The target is a putative nucleotidyltransferase from Cytophagales.

Target sequence: MMYGLAPADLEAITAVLRLFPEVEEALLFGSRAMGNYGPGSEIDLAIKGAALTFDQYLTLLVKLEELDGLHTIDAVHYETIKNADLRDRIRRVGVRIYSQPEKIKPHL

Starting nanobody, numbered sequentially rather than by an antibody scheme: DVQLQASGGGSVQAGGSLRLSCVASQNISLKFLAGWYRQVPGSQRERVALIAGDIIKYAGSVEGRFTISRDNAKNSIYLQMNNLKPEDSAVYYCRANRNESYWGQGTQVTVSS

Predicted starting complex, target first:
Amino acid sequence: MMYGLAPADLEAITAVLRLFPEVEEALLFGSRAMGNYGPGSEIDLAIKGAALTFDQYLTLLVKLEELDGLHTIDAVHYETIKNADLRDRIRRVGVRIYSQPEKIKPHL
Amino acid sequence: DVQLQASGGGSVQAGGSLRLSCVASQNISLKFLAGWYRQVPGSQRERVALIAGDIIKYAGSVEGRFTISRDNAKNSIYLQMNNLKPEDSAVYYCRANRNESYWGQGTQVTVSS
Repeated sequence: MMYGLAPADLEAITAVLRLFPEVEEALLFGSRAMGNYGPGSEIDLAIKGAALTFDQYLTLLVKLEELDGLHTIDAVHYETIKNADLRDRIRRVGVRIYSQPEKIKPHL
Repeated sequence: DVQLQASGGGSVQAGGSLRLSCVASQNISLKFLAGWYRQVPGSQRERVALIAGDIIKYAGSVEGRFTISRDNAKNSIYLQMNNLKPEDSAVYYCRANRNESYWGQGTQVTVSS
């Protein structure tokens, strides 16, 4: 329903994201966020979480890839993006589909 | 230009072995998520093997027979396929995921009884 994603698909994705407290939020971007997707369009996610380590990010990618029946999921770790065009595109068109319900910021 | 090049397919008798190779262009890193998929006409693409850093995963149907590996110096991933069965016949695709999905052109594997 939302952005061409069935509720079950969105729930499966967010269930994986909840396994990582270091993930603060996730944004959908690309053709689905802009509303110009086709039936075979990939799911483009920007994963926000400054505390998410590289190893945790790799584990997250594997768990997303293991989801059955979903379109191809391409997830990028937002804080590590070096390509300015990509970062700007996510800022312009990104739609939040997940927010961590608990605080995950470090206590300082 | 082709960004991922898959090769090493062919015809082999059941019980045989093949080694698939996937070479990525220098501007594509294989140290994120990379892997092998396969597809028979009329079916959905099936995950075969994934590699991400030190994480390696296999489909249950190939575990113990197939081995994925990565050579960073050659910017390549490989799939060693041992004890091949007729049901392993498919077009095999390599994939890399870093910011965007990249797919190879596919290489045919045919296993005869």

All structures and changes in binding here come from prediction, not measurement.

It would seem that the first trial, I55F, leaves predicted affinity lower. In the binder's CDR2, I55 rests against the target's T59 and V62, whereas the phenylalanine variant cannot be placed with confidence. A ring may be too bulky for this spot on the helix. The starting design remains the incumbent.

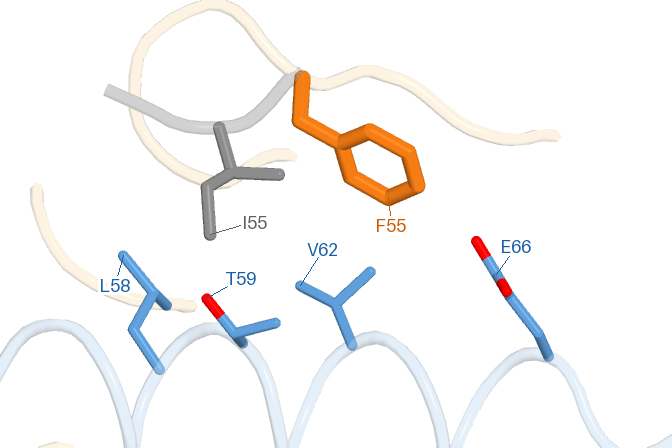
I55F beside target L58, T59, V62 and E66, with the old side chain gray, the new one orange and the target's residues blue. The close-ups each come from a single predicted structure, whose polar contacts are dashed; the discussion ignores those that don't recur across predictions.

With F32Y and A52M applied, binding is expected to be reduced. F32 in CDR1 lies against target F54 and Y57, and A52 in CDR2 against target L58. Both swaps add bulk at a hydrophobic surface, but without a reliable pose neither can be singled out.

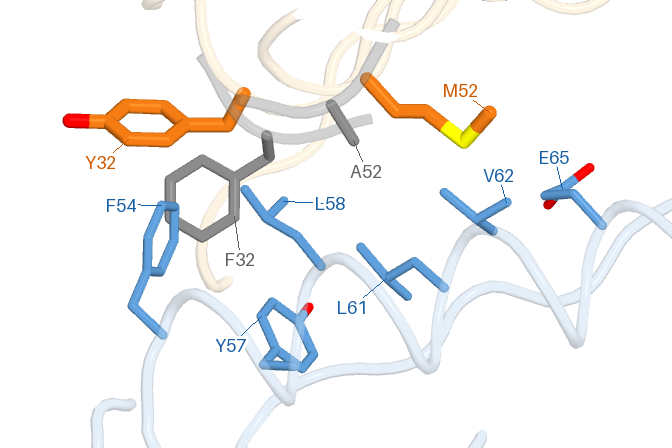
F32Y and A52M with target F54, Y57, L58, L61, V62 and E65.

As a variant of the incumbent, K57F with N99V is a weaker binder in the model. K57 in CDR2 touches target V62, and N99 in CDR3 touches target L86. Greasier side chains seem natural partners for both, yet the pair yields no trustworthy complex.

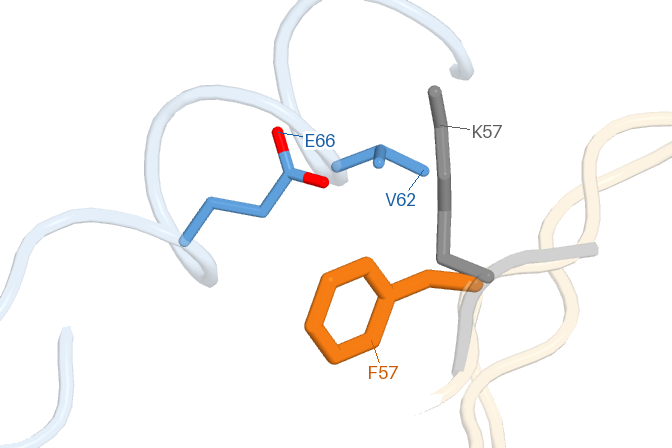
K57F, laid onto the earlier design's pose, with target V62 and E66.

The K57H variant's predicted grip is looser than before. Histidine is shorter than lysine and mostly uncharged, and the pose that held K57 against target V62 becomes uncertain. With target E66 nearby, the lost charge may matter.

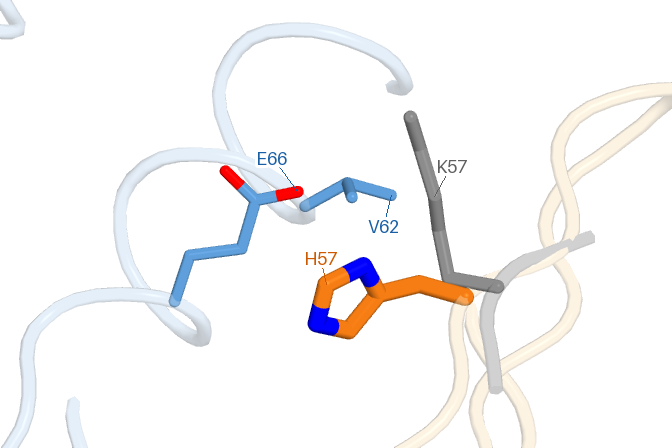
K57H with target V62 and E66.

If the binder is edited by K57Y, it is expected to bind less strongly. Tyrosine could in principle cover target V62, but again no clear pose emerges. Every ring tried here has fared poorly, suggesting a preference for a flexible, positive side chain.

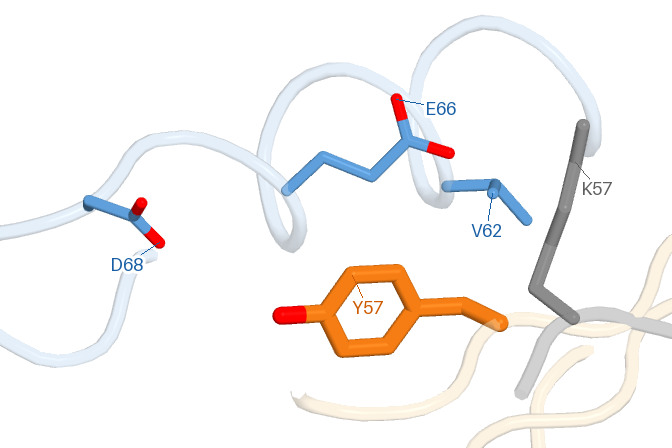
K57Y with target V62, E66 and D68.

Carrying F32L, A52D and I55M, the binder is predicted to attach less firmly. The swaps alter the residues facing target F54, Y57, L58, T59 and V62, and leave the docking unresolved. An aspartate against target L58 is chemically awkward, though its share of the loss is unknown.

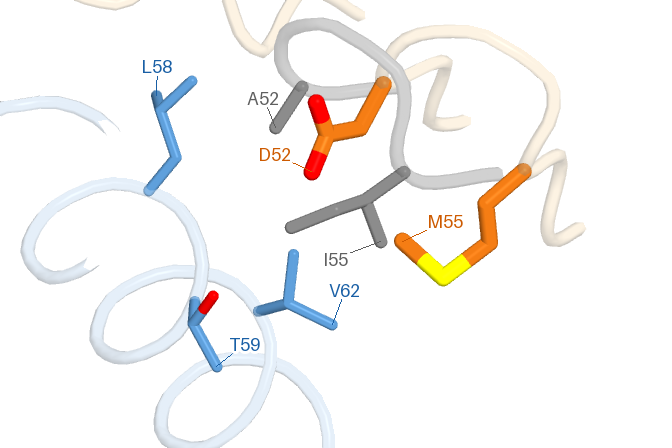
I55M and A52D with target L58, T59 and V62.

The next trial, L33Y with L50S and N97D, appears to lower computed affinity. L33 in CDR1 sits against target L61 and E65, and L50 in CDR2 against that same glutamate. N97 in CDR3 hydrogen-bonds to target D74 and the backbone of I73. The variant has no dependable pose to show which disturbance counts.

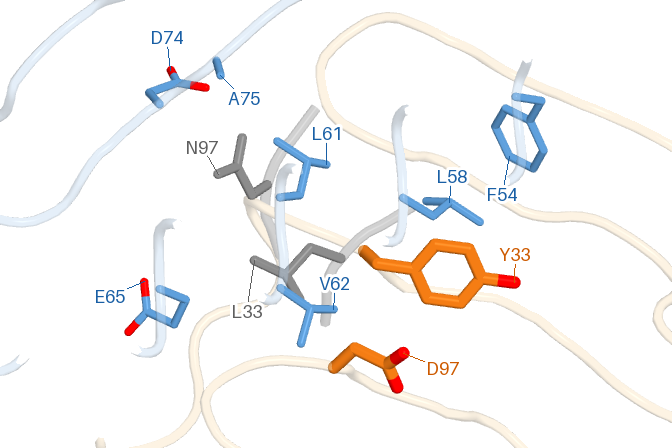
L33Y and N97D with target F54, L58, L61, V62, E65, D74 and A75.

With N97D applied alone, predicted binding is again reduced, and the placement is doubtful. Aspartate keeps asparagine's shape, but cannot donate its hydrogen bonds and brings a negative charge up to target D74. Repulsion is a plausible cause.

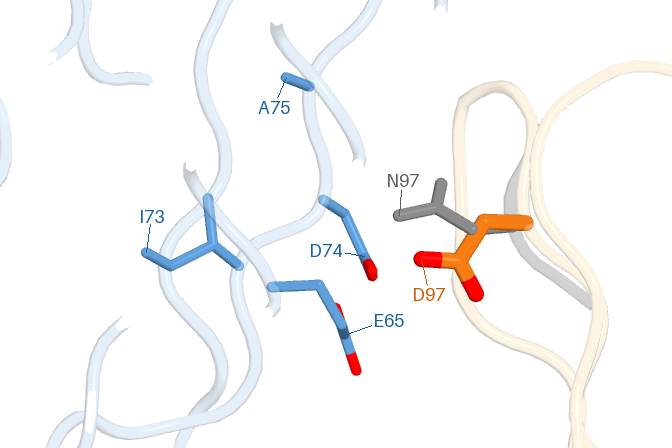
N97D, laid onto the earlier design's pose, with target E65, I73, D74 and A75.

As a variant of the incumbent, L50F is modelled as about equally effective. The ring keeps leucine's contact with target E65 and spreads onto V62 and E66. Binder K57 gains a salt bridge to target E66, and binder R95 and W103 reach target T72. However, binder R47 loses its salt bridge to target D68, and binder I55 leaves target T59. These changes may cancel, and the starting design stays.

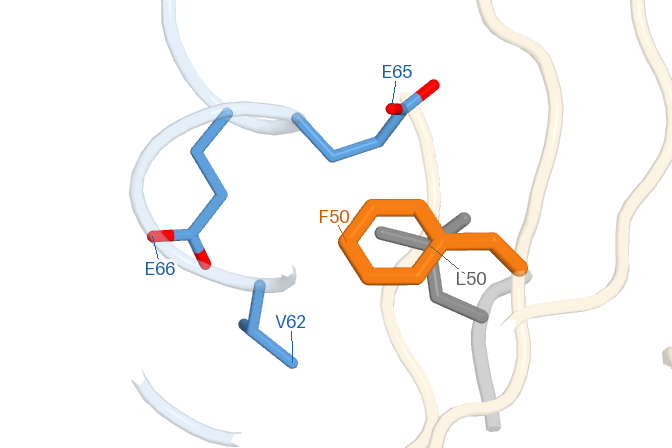
L50F with target V62, E65 and E66.

With L30F, I55E and N97R together, the expected grip is looser. L30 in CDR1 has no lasting contact to lose. Glutamate puts a charge where I55 met target T59 and V62, while arginine is much longer than the asparagine beside target D74. The pose is too uncertain to apportion blame.

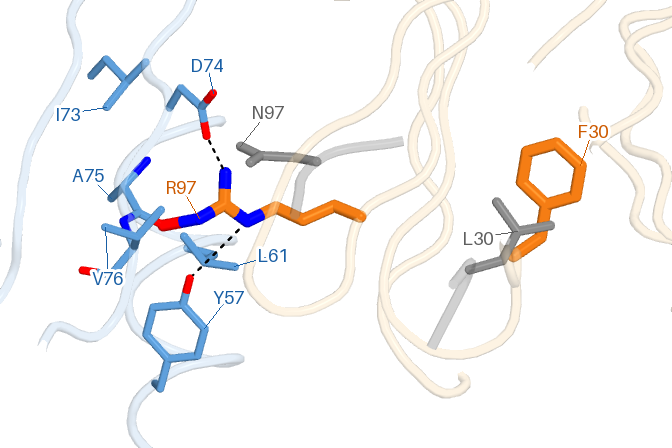
N97R and L30F with target Y57, L61, I73, D74, A75 and V76.

Edited by S101D, the binder is predicted to bind less strongly. S101 in CDR3 hydrogen-bonds through its backbone to target D74, and the variant finds no settled position. As at binder position 97, a carboxylate near this aspartate is probably unwelcome.

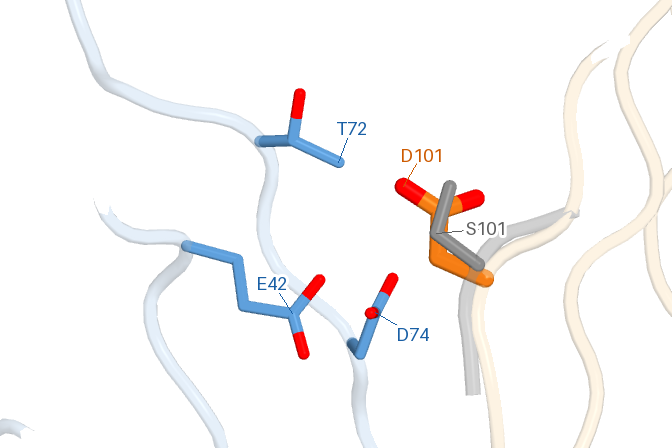
S101D, laid onto the earlier design's pose, with target E42, T72 and D74.

Carrying F32W, the binder attaches less firmly in the prediction. Phenylalanine lay against target F54 and Y57, but the tryptophan variant docks unconvincingly. There may be no room for a larger ring.

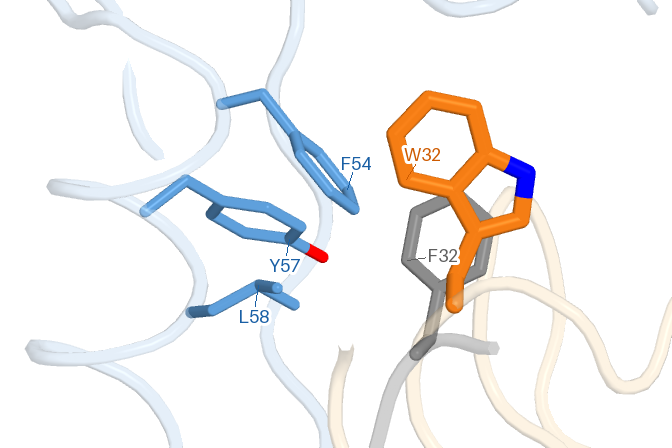
F32W with target F54, Y57 and L58.

It would seem that N97M leaves computed affinity higher. Asparagine's hydrogen bonds to target I73 and D74 go, and methionine instead lies against target L61 and D74. A flexible, uncharged chain that reaches the leucine is apparently worth more than those polar contacts. This variant becomes the incumbent.

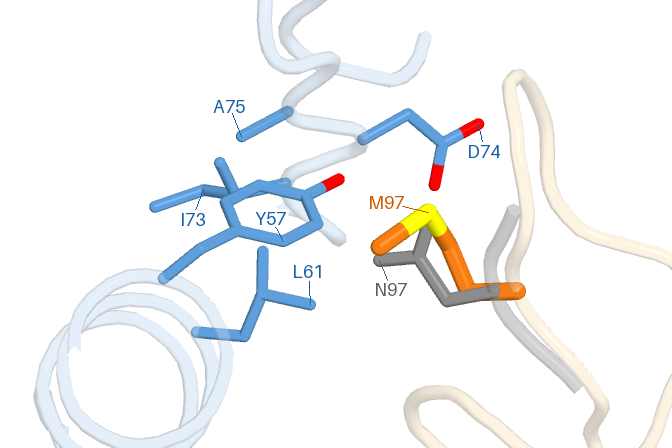
N97M with target Y57, L61, I73, D74 and A75.

With R95T applied, predicted binding is greatly reduced. R95 in CDR3 forms salt bridges with target E65 and D74 and a hydrogen bond to the backbone of I73, tying helix and strand together. Threonine has neither the reach nor the charge for that, which likely explains why no credible pose survives. The arginine stays.

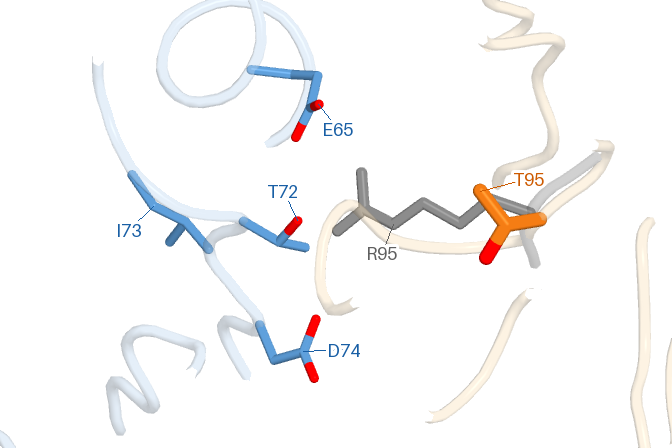
R95T, laid onto the earlier design's pose, with target E65, T72, I73 and D74.

As a variant of the incumbent, F32D with E100Q is a stronger binder by prediction. Aspartate gives up the ring's packing on target F54 and Y57, only grazing these and L58 and L61. In CDR3, binder residue 100 just brushes target D74 before and after. Removing its negative charge might ease repulsion, but the contacts do not explain the gain and neither swap is tested alone. Both are carried forward.

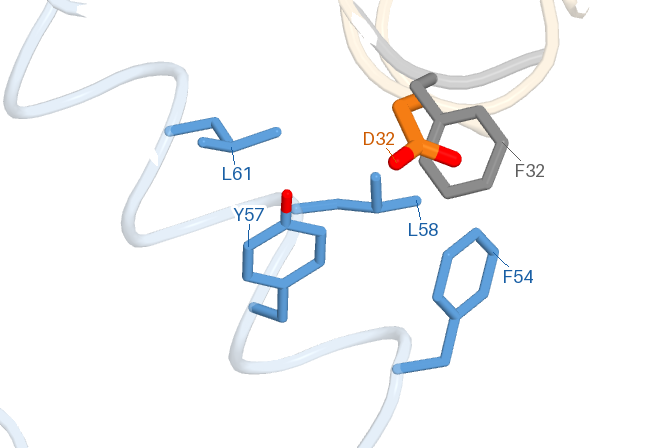
F32D with target F54, Y57, L58 and L61.

The K57R variant's modelled grip is roughly no tighter or looser than before. In the incumbent, lysine touches target V62 and E66. Arginine lets go of the valine but forms a salt bridge with the glutamate, seemingly an even trade. Lysine stays in the incumbent.

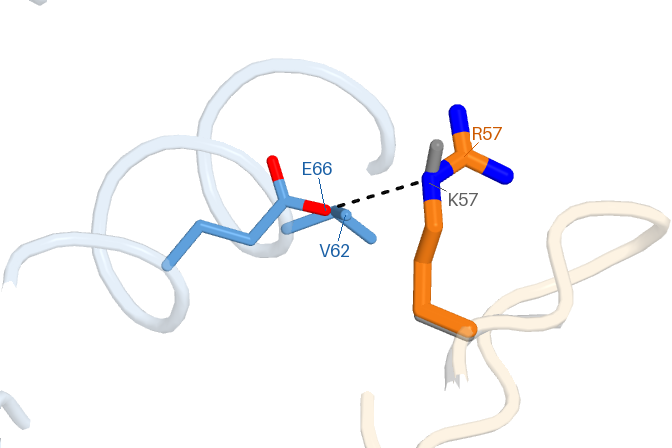
K57R with target V62 and E66.

If the binder is edited by L50I, it is expected to bind more strongly. Isoleucine keeps the contact with target E65 and adds V62, while binder L33 settles against target L61. Phenylalanine also reached that valine without a gain, so the compact, branched shape may be what suits the helix. The swap joins the incumbent.

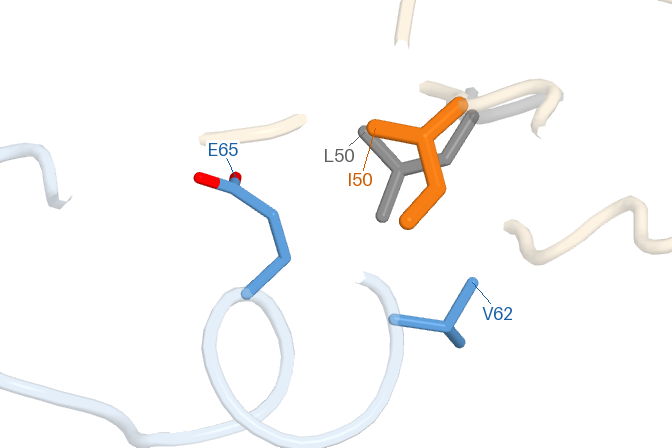
L50I with target V62 and E65.

Carrying A52G, the binder is predicted to attach far less firmly. Alanine's methyl sits on target L58, which glycine hardly reaches. Binder D32 and M97 pick up target F54 and A75 respectively, but binder N99 loses target L86. The missing methyl, perhaps with a floppier CDR2, could account for the drop, and alanine is retained.

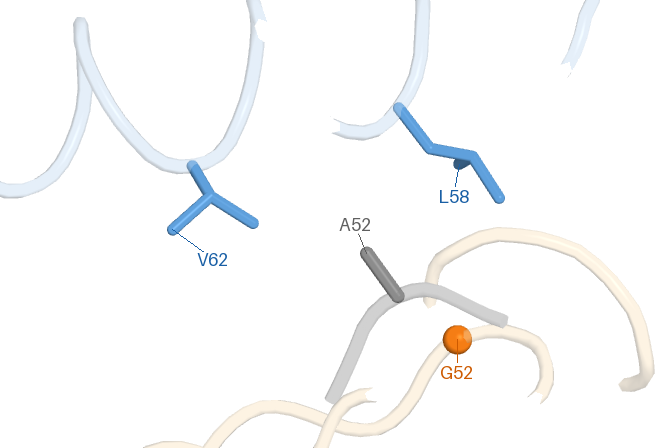
A52G with target L58 and V62.

Together, K31F, A34L and K57R appear to leave predicted affinity higher. In CDR1, K31 only skims target F54 and L58, and neither F31 nor residue 34, old or new, holds a steady contact. R57 trades lysine's packing on target V62 and E66 for a salt bridge to E66, and binder L33 loses target L61. K57R alone was about neutral on an earlier incumbent, so the CDR1 swaps may help indirectly, but the contacts do not show how. All three are kept.

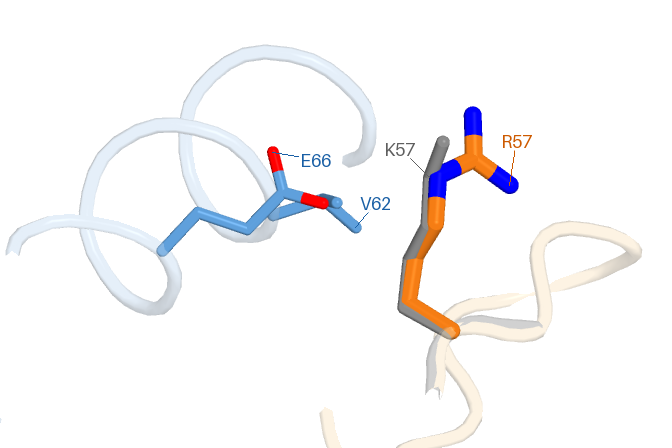
K57R with target V62 and E66.

This last variant is the best overall, with a confidently modelled interface and far better predicted binding than the start. It carries K31F, F32D, A34L, L50I, K57R, N97M and E100Q.

Final sequence: DVQLQASGGGSVQAGGSLRLSCVASQNISLFDLLGWYRQVPGSQRERVAIIAGDIIRYAGSVEGRFTISRDNAKNSIYLQMNNLKPEDSAVYYCRAMRNQSYWGQGTQVTVSS

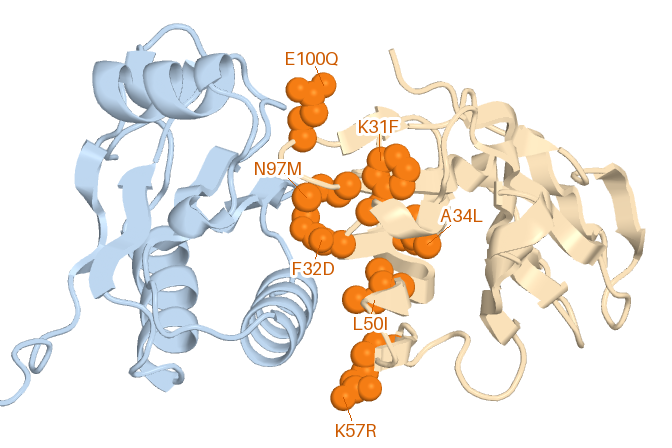
The whole final complex, with the target pale blue, the binder pale orange and the side chains that differ from the start as orange spheres.

For this target, the predictions favor a binder that pairs with its acidic residues and covers the neighboring helix with modest hydrophobic side chains. Binder R95 is central, bridging target E65 and D74. Framework Y37 and R47 also hydrogen-bond to target E65, and binder S101 to target D74. Binder position 57 does best with lysine or arginine facing target E66.

The favored packing puts binder A52 on target L58, binder I50 and I55 on target V62, and binder M97 on target L61. Around these, binder L33 meets target E65, N99 meets target V76 and L86, and W103 meets target T72. Binder position 32 need not be aromatic, at least alongside Q100.

On the binder, the predictions argue against aspartate at 97 or 101, rings at 55 or 57, tryptophan at 32, and above all shortening R95 or taking the methyl from A52.